Designing a minibinder for Tdi1

The target is the T6SS immunity protein Tdi1 C-terminal domain-containing protein, from bacteria: MSLTWNELTIRFDHIEREKLVEDWQWLVGSALPILITSVGDAFLQTASGEIYWLITGSGEFEKVADSYEDFQSKLQDNELVNEWFLIPVVAQLKELGVNLVDGKLYGFKQLPVLGGAYEPENYELSDIEVYFAMSGQINLKIKDIPDGTQVNFTITD

The starting design is a 64-residue minibinder: NIEEKKRELKERFKNFPGVEEDKDGKLHFQVNIHRRKPGDDDDDDDEKKEVDLNFEFRFKDDDQ

A model of the two together, with the target as the first chain:
């Protein structure tokens, strides 16, 4: 398997950092994105310099490094990179002919928190801003609903 | 623009498994909440509860 960093990350220079994660502010506070994965996750840096992994599929925000330097060191660990960037899934999406284009990422058709699988068939090319807004707003809405709860959603325009 | 983003979201949710659209254009579906990371094992069901949620996506218009 031969994947490059261009295939594992999403450029977001054209999007203001606060705006990109504004629908996640309820969870991430003042932390700002430093890297977006091609599978719709993000790494954010806090004001103190710590790095957190925003797991958009489940609405979780996990500390992964004490500093940017520590984070860069951990990016050399193949096991962590496999986990953080879902390399097997990205490779399978490429084999299926689903290739990244500017402004898009591999977003979930059905968020894992809502029952979707972390499998290639549950991903689709998605607008970066739309995906972060959708995943943030859904996870906010359900943040106090415990696992095992059956939810009847009604989505309105 | 905002209308294009809302249209994209509606199209994504129309393809959601089990989703139904009513005559007013509202989308309805039922899910079980389960928070897990990639690679975590699926847990057995917790005690079931049922709630109803009404939801509207919001997009801030910075160009207004």

The site has three main parts. The binder's second and third strands pair with the target's G148–T156 stretch, its first helix and the loop after strand 3 rest against a target helix bearing V130, M134 and I138, and other binder loops meet the target's Q110–G115 loop. Residues numbered above 100 are the target's; lower numbers are the binder's unless marked otherwise. All structures and binding effects described here come from computation, and none has been measured.

Each variant is built on the current lead, the best design so far, and compared with it.

Problem: How does E47N/F55M compare with the starting design?

Solution: Predicted affinity rises. In helix 2, E47 only grazes G148, whereas asparagine lies against it and hydrogen bonds to T149 and the backbone of D147. Removing a negative charge near that aspartate may also help. On strand 3, flexible M55 keeps the phenylalanine's contacts with Q137, I138 and K141 and also reaches I155. Either mutation could be responsible, and both carry forward in the new lead.

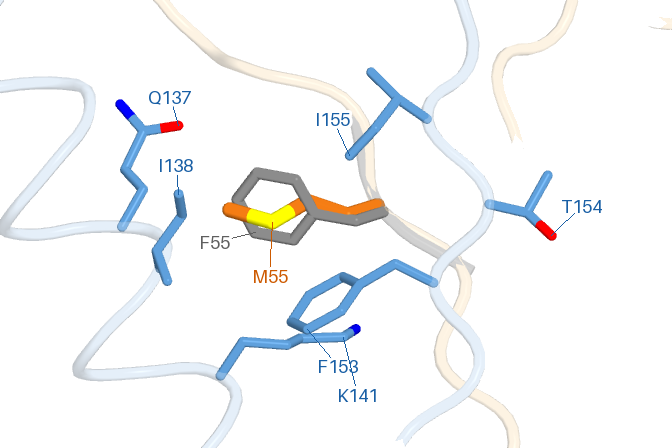
F55M beside target Q137, I138, K141 and I155; in the close-ups, old side chains are gray, new ones orange and target residues blue. The close-ups each come from a single predicted structure, whose polar contacts are dashed; only those that persist from model to model count as bonds in the text.

Problem: What does H34R/D45E do?

Solution: Predicted affinity is about the same, so the lead stays. Loop residue 34 bonds to V113 backbone to backbone, which arginine does as readily as histidine. In helix 2, D45 sits close to the like-charged D147; glutamate only brushes D147 and G148, but keeps the negative charge.

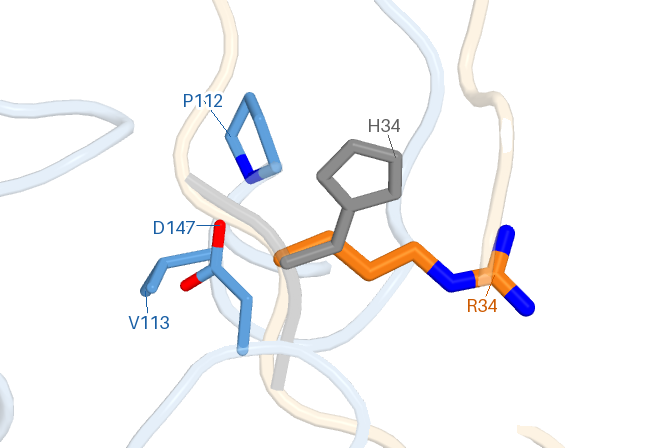
H34R with target P112, V113 and D147.

Problem: How does Q30N/R58M fare?

Solution: It ties with the lead in silico and is set aside. On strand 2, the shorter N30 still hydrogen bonds to N152 and trades contact with Q150 for a bond to the V151 backbone. Loop residue 58 binds Q137 through its main chain, so methionine preserves that link.

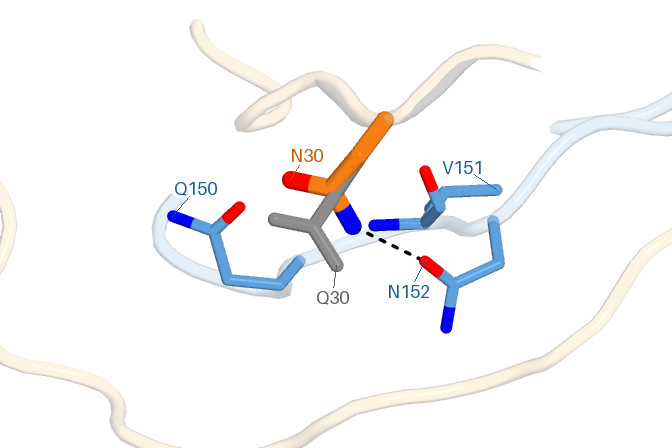
Q30N with target Q150, V151 and N152.

Problem: What is the effect of E8Q/F29Y?

Solution: The pair is computed to be unfavorable and is dropped. In helix 1, Q8 stays against V130 and removes a like-charge pairing with D127. On strand 2, F29 nestles against F153 and I155; tyrosine gains a hydrogen bond to Q110 but loses I155. F13 also loses M134. A polar hydroxyl may disturb this hydrophobic cluster, though this variant does not separate the two mutations.

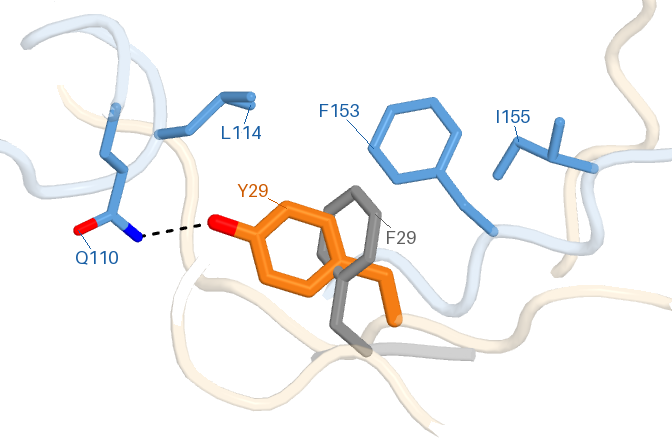
F29Y among target Q110, L114, F153 and I155.

Problem: What happens with L27F/I33R, both on strand 2?

Solution: The variant underperforms by a wide margin in silico and is rejected. In the lead, L27 pairs its backbone with I155, while I33 pairs with G148 and T149 and rests against I142, D147 and V151. The variant cannot be placed reliably, so its contacts are unknown. A long, charged arginine plausibly suits the largely nonpolar surroundings of position 33 poorly, but the bulkier F27 could also contribute.

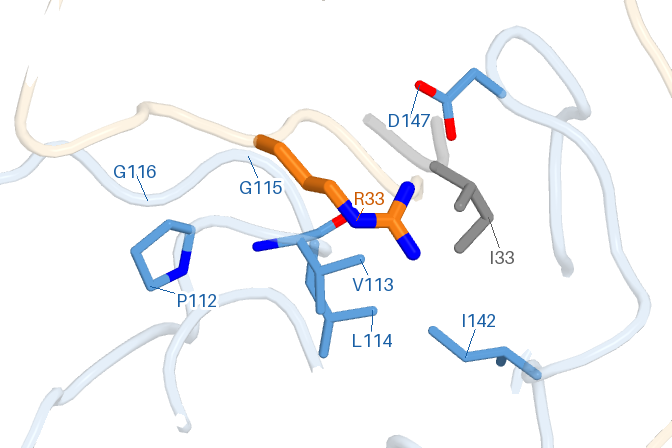
I33R, superimposed on the lead's pose, with target V113, L114, I142 and D147.

Problem: How does H34R/R35K/K49Q compare?

Solution: Predicted affinity holds level, and the lead is unchanged. Loop residues 34 and 49 retain their backbone bonds to V113 and Q150. K35 gives up arginine's salt bridge with D147, but still bonds to the backbones of I142 and I145 and adds that of K143. Either positive side chain seems to suit these carbonyl oxygens at the end of the target helix.

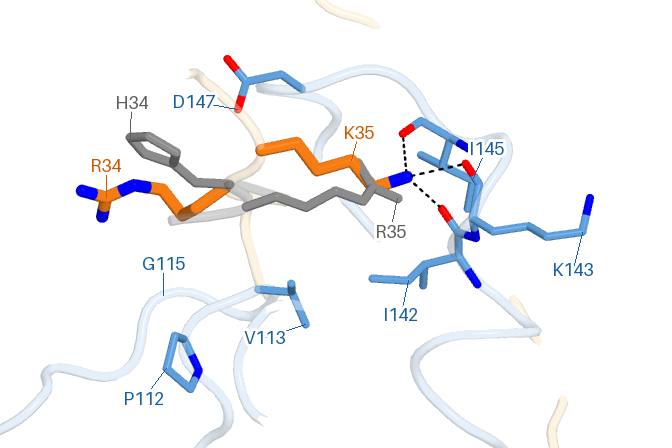
R35K and H34R with target V113, I142, K143, I145 and D147.

Problem: What does L9A/F57H/F59Y do?

Solution: Predicted affinity falls, and none of the mutations is kept. In helix 1, L9 covers V130 and M134, while alanine scarcely reaches V130. In the loop after strand 3, F57 lies against M134, Q137, I138 and I155; the more polar histidine loses all of these and makes a backbone bond to T156 instead. Y59 adds E129 to its contacts with V130 and A133. Lost hydrophobic burial around M134 is the likely cost, though it cannot be assigned to one mutation.

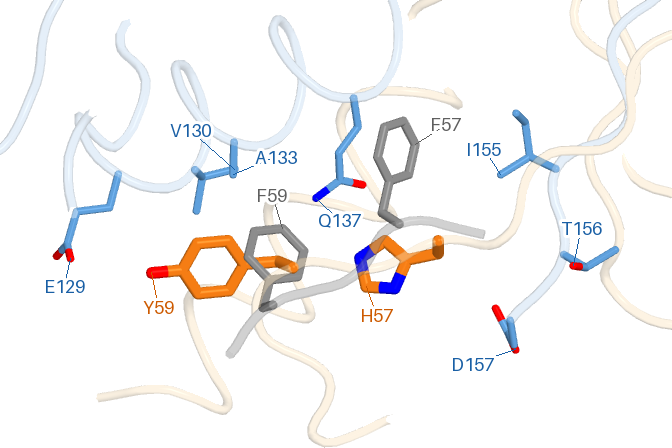
F57H and F59Y with target E129, V130, A133, Q137, I155 and T156.

Problem: What is the result of F16Y/N32Y/P38A?

Solution: This variant outperforms the lead in silico. In the loop after helix 1, Y16 keeps phenylalanine's contacts with Q110 and L114 and adds a hydrogen bond to the L111 backbone. On strand 2, N32 only skims the target, whereas tyrosine leans against Q150 and hydrogen bonds to it. Loop residue A38 gives up proline's contacts with target L86 and Y118, and R35 and N47 lose bonds to D147. The tyrosines may outweigh those losses, but neither is tested alone. All three mutations join the lead.

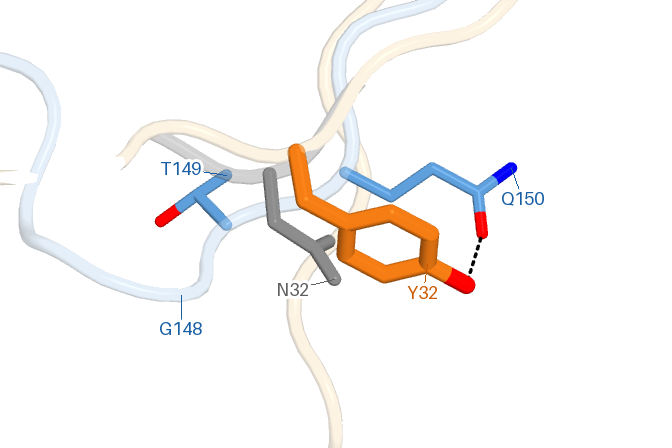
N32Y with target G148, T149 and Q150.

Problem: How does K49H/E56D fare?

Solution: The pair is computed to be neutral and is not adopted. H49 loses lysine's backbone bond to Q150. Just past strand 3, E56 touches D157, and the shorter aspartate leaves a like charge near it. Both changes look costly, so the contacts do not explain the tie.

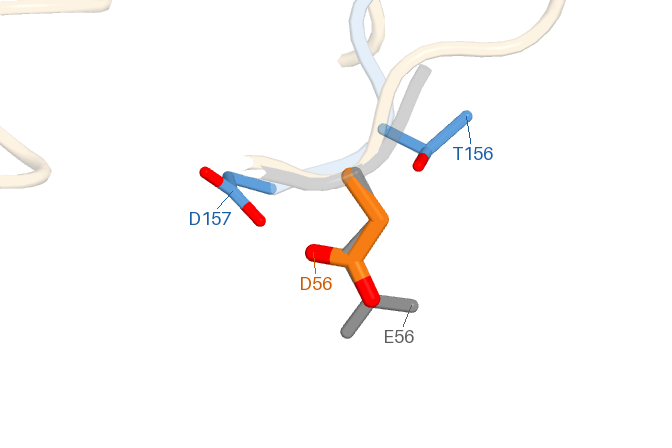
E56D with target T156 and D157.

Problem: What does H34I/F59L do in the binder's loops?

Solution: Predicted affinity hardly moves, so the lead stands. Even a branched, nonpolar residue at 34 keeps the backbone bond to V113. F59 lies against V130 and A133, while leucine only grazes A133, suggesting that this ring contributes little.

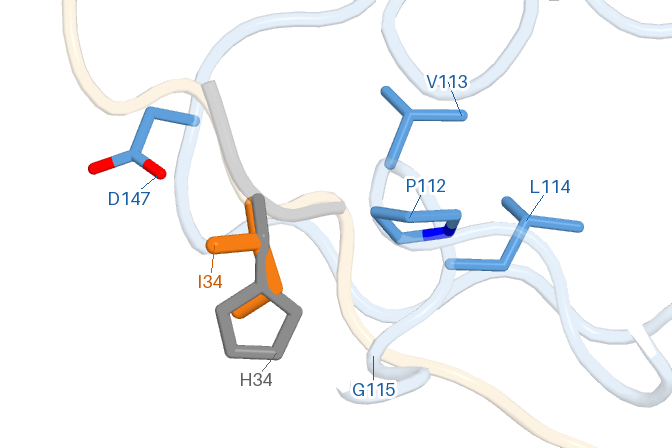
H34I beside target P112–G115 and D147.

Problem: What is the effect of K10R/Q30F/R58L?

Solution: The variant matches the lead in silico without replacing it. Lysine and arginine at helix position 10 both make only glancing contact with D157, and L58 keeps the main-chain bond to Q137. F30 rests on Q150 and N152 more fully than glutamine does, but these polar neighbors probably offer a ring little hydrophobic reward.

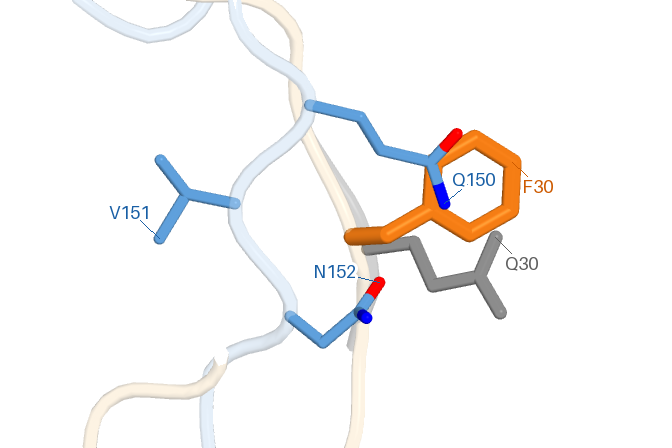
Q30F with target Q150, V151 and N152.

Problem: What happens with L9V/F13L, both in helix 1?

Solution: The pair is computed to be favorable and enters the lead. V9 keeps M134 but loses V130; L13 keeps M134 and I155 but loses I138. Nearby, R12 gains contact with M134 and gives up a hydrogen bond to S126. The mutated residues' contacts alone do not explain the gain. Smaller side chains that remain hydrophobic may let the helix settle more comfortably against M134.

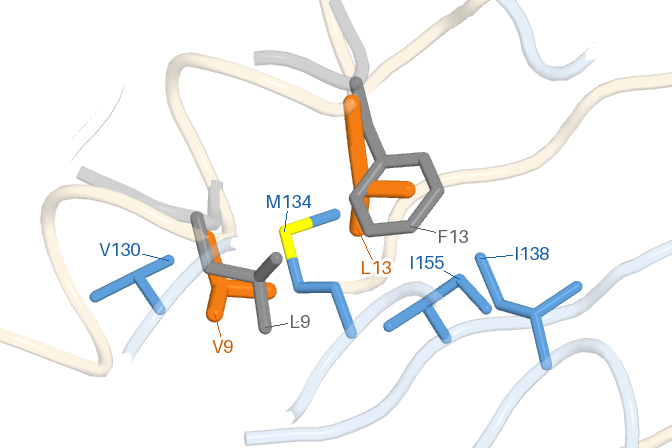
F13L and L9V with target V130, M134, I138 and I155.

Problem: How does I33L/G39K/N54V compare?

Solution: Predicted affinity is essentially unchanged, and the lead is retained. L33 touches less of the target than isoleucine but keeps I142, I145, V151 and the strand pairing, consistent with a site that accepts aliphatic residues. Loop position 39 makes no lasting contact as glycine or lysine. On strand 3, V54 loses the backbone bond to K141 at no evident net cost.

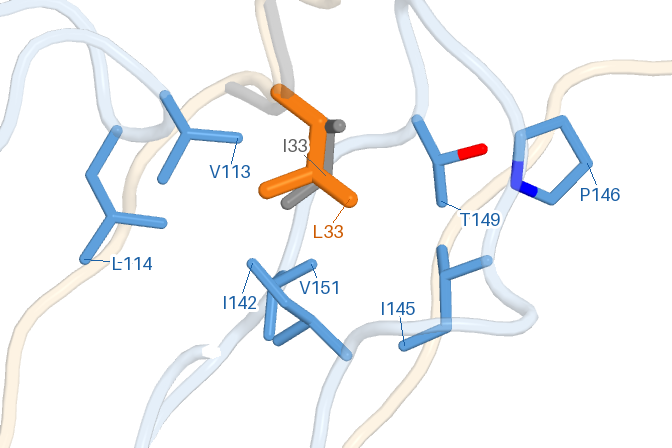
I33L among target I142, I145, P146, T149 and V151.

Problem: What does E8Q/G39K/E50I do?

Solution: The combination is computed to be neutral and is left behind. Q8 remains against V130, shedding both the charge repulsion with D127 and a hydrogen bond to its backbone, which may cancel out. On strand 3, I50 keeps Q150 but loses glutamate's bond to N152, and K39 again finds no partner. Seeing E8Q tolerated here points toward F29Y as the liability in E8Q/F29Y, although the lead has changed since.

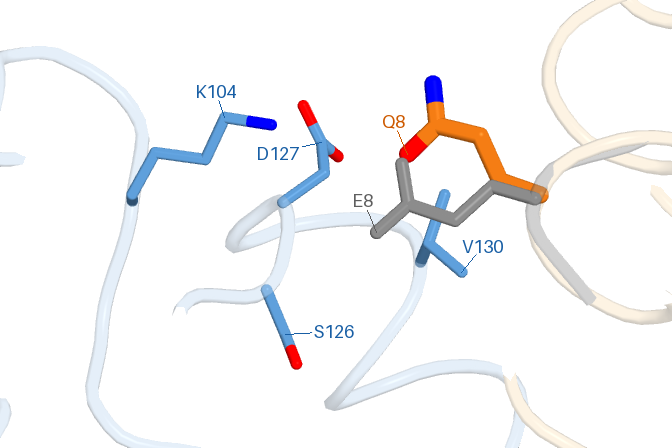
E8Q with target K104, S126, D127 and V130.

Problem: What is the result of R12I/H34R?

Solution: The variant draws level in silico, leaving the lead in place. In helix 1, isoleucine loses arginine's salt bridge with E124 and its bond to the L125 backbone, but still touches M134. R34 adds a hydrogen bond to the G115 backbone. That gain might offset the losses, or the salt bridge may be worth little.

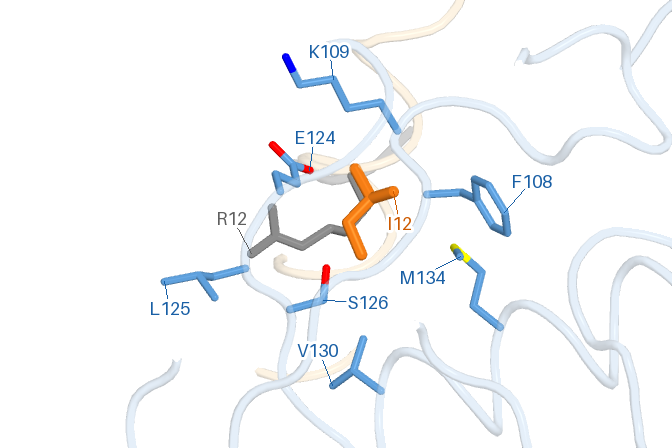
R12I with target E124, L125, S126, V130 and M134.

Problem: How does K26N/R35K/D46P fare?

Solution: Predicted affinity stays much the same, and nothing carries forward. On strand 2, the shorter N26 keeps T156 but loses T154. K35 again bonds to the backbones of I142, K143 and I145, standing in for arginine. Position 46, in helix 2, has no stable target contact before or after.

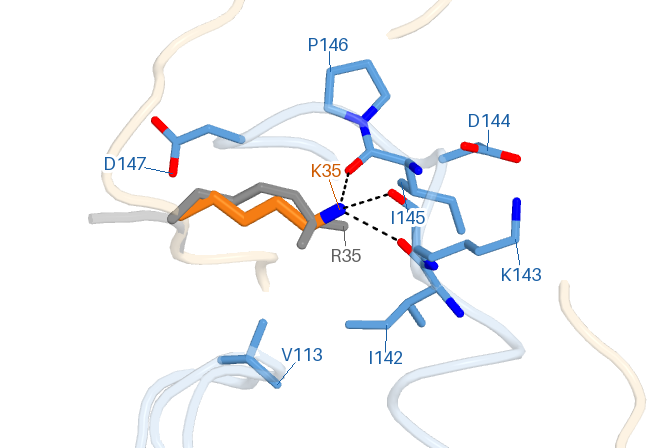
R35K with target V113 and I142–D147.

Problem: What is the effect of R12I/R35K/G39K?

Solution: It neither outperforms nor underperforms in silico, so the lead remains. I12 keeps only M134, K35 preserves the bonds at the end of the target helix, and K39 stays unengaged. With R34 absent this time, the tie strengthens the inference that the salt bridge from R12 to E124 is dispensable.

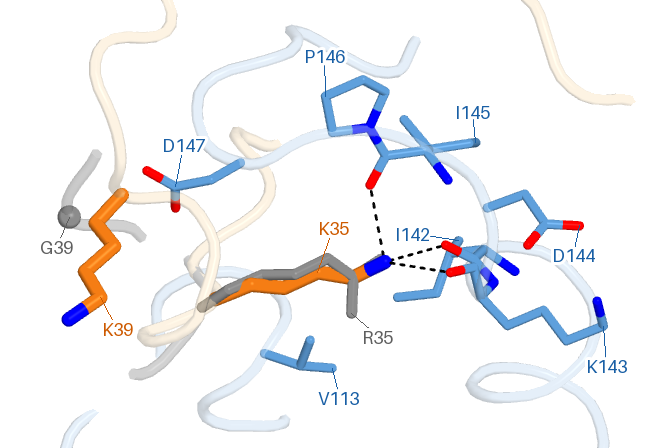
R35K and G39K with target V113 and I142–D147.

Problem: What happens with the loop mutations R36D/G39K?

Solution: Predicted affinity shows no clear shift, and the lead is kept. R36 forms a salt bridge with target E60, whereas aspartate has no persistent contact, and neither does K39. The arginine's partners vary between models, so this loop may be too mobile for the bridge to count for much.

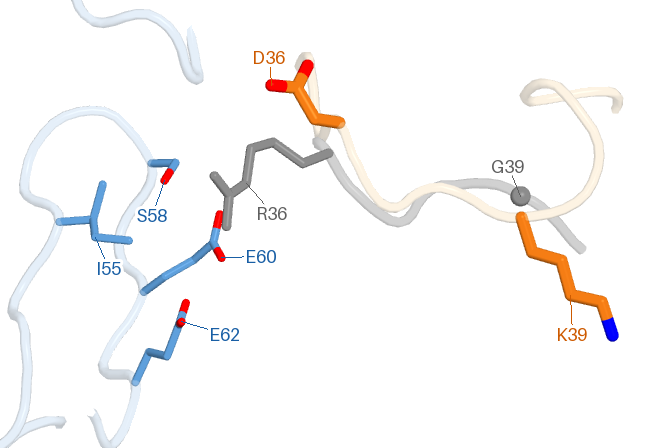
R36D and G39K with target I55, S58, E60 and E62.

Problem: How does E8S/I33V/V51L compare?

Solution: The set is computed to be neutral and is not taken up. S8 still meets V130 but leaves D127. The smaller V33 keeps its strand pairing and I145 while losing other contacts, including I142 and V151. On strand 3, the larger L51 newly reaches I145, perhaps compensating in the same hydrophobic patch.

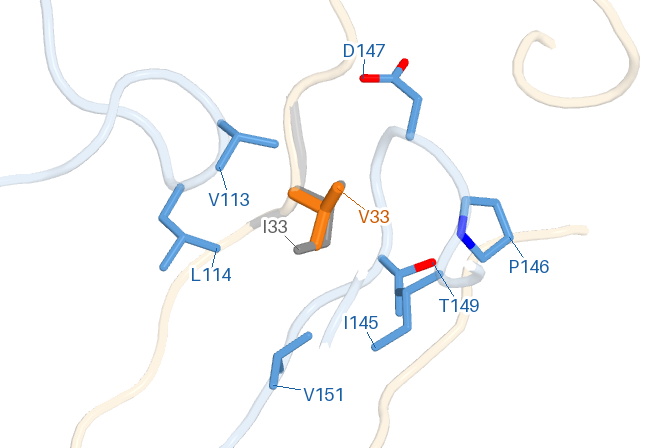
I33V with target I145, P146, D147, T149 and V151.

The best design overall is the lead established by L9V/F13L. It carries L9V/F13L/F16Y/N32Y/P38A/E47N/F55M and far outperforms the starting design in silico, with a confidently modelled interface.

Its sequence is: NIEEKKREVKERLKNYPGVEEDKDGKLHFQVYIHRRKAGDDDDDDDNKKEVDLNMEFRFKDDDQ

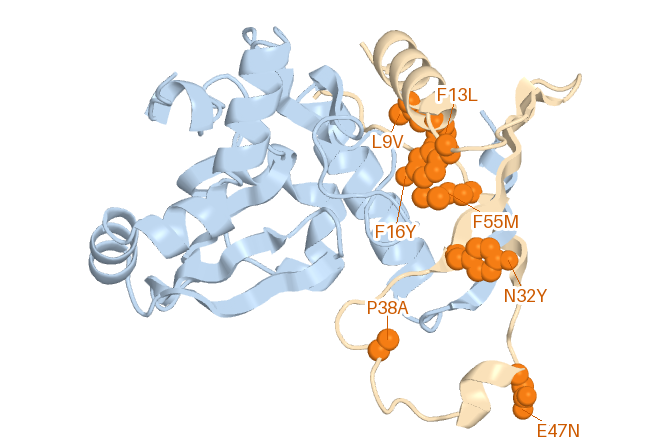
The final complex, with the target pale blue, the binder pale orange and side chains that differ from the start as orange spheres.

For this target, the predictions favor a binder that pairs its backbone with G148–T156, through positions 27, 29, 31 and 33 on strand 2 and 51, 53 and 55 on strand 3. Hydrophobic side chains support that pairing: phenylalanine at 29 against F153 and I155, an aliphatic residue at 33 near I145, and methionine at 55 against I138. V31 and L53 also contribute contacts but were never varied. Around M134, the predictions favor valine at 9, leucine at 13 and phenylalanine at 57. Tyrosines at 16 and 32 offer both packing and hydrogen bonds, and arginine or lysine serves at 35. These preferences come from combined mutations, so individual credit remains uncertain.

Positions 30, 34, 39 and 58 accept varied side chains, and the salt bridges from 12 and 36 appear optional. The predictions argue against adding charge or polarity to the hydrophobic contacts, as in I33R, F29Y and F57H, and counsel caution with L27F and L9A, which appear only in variants that underperform in silico.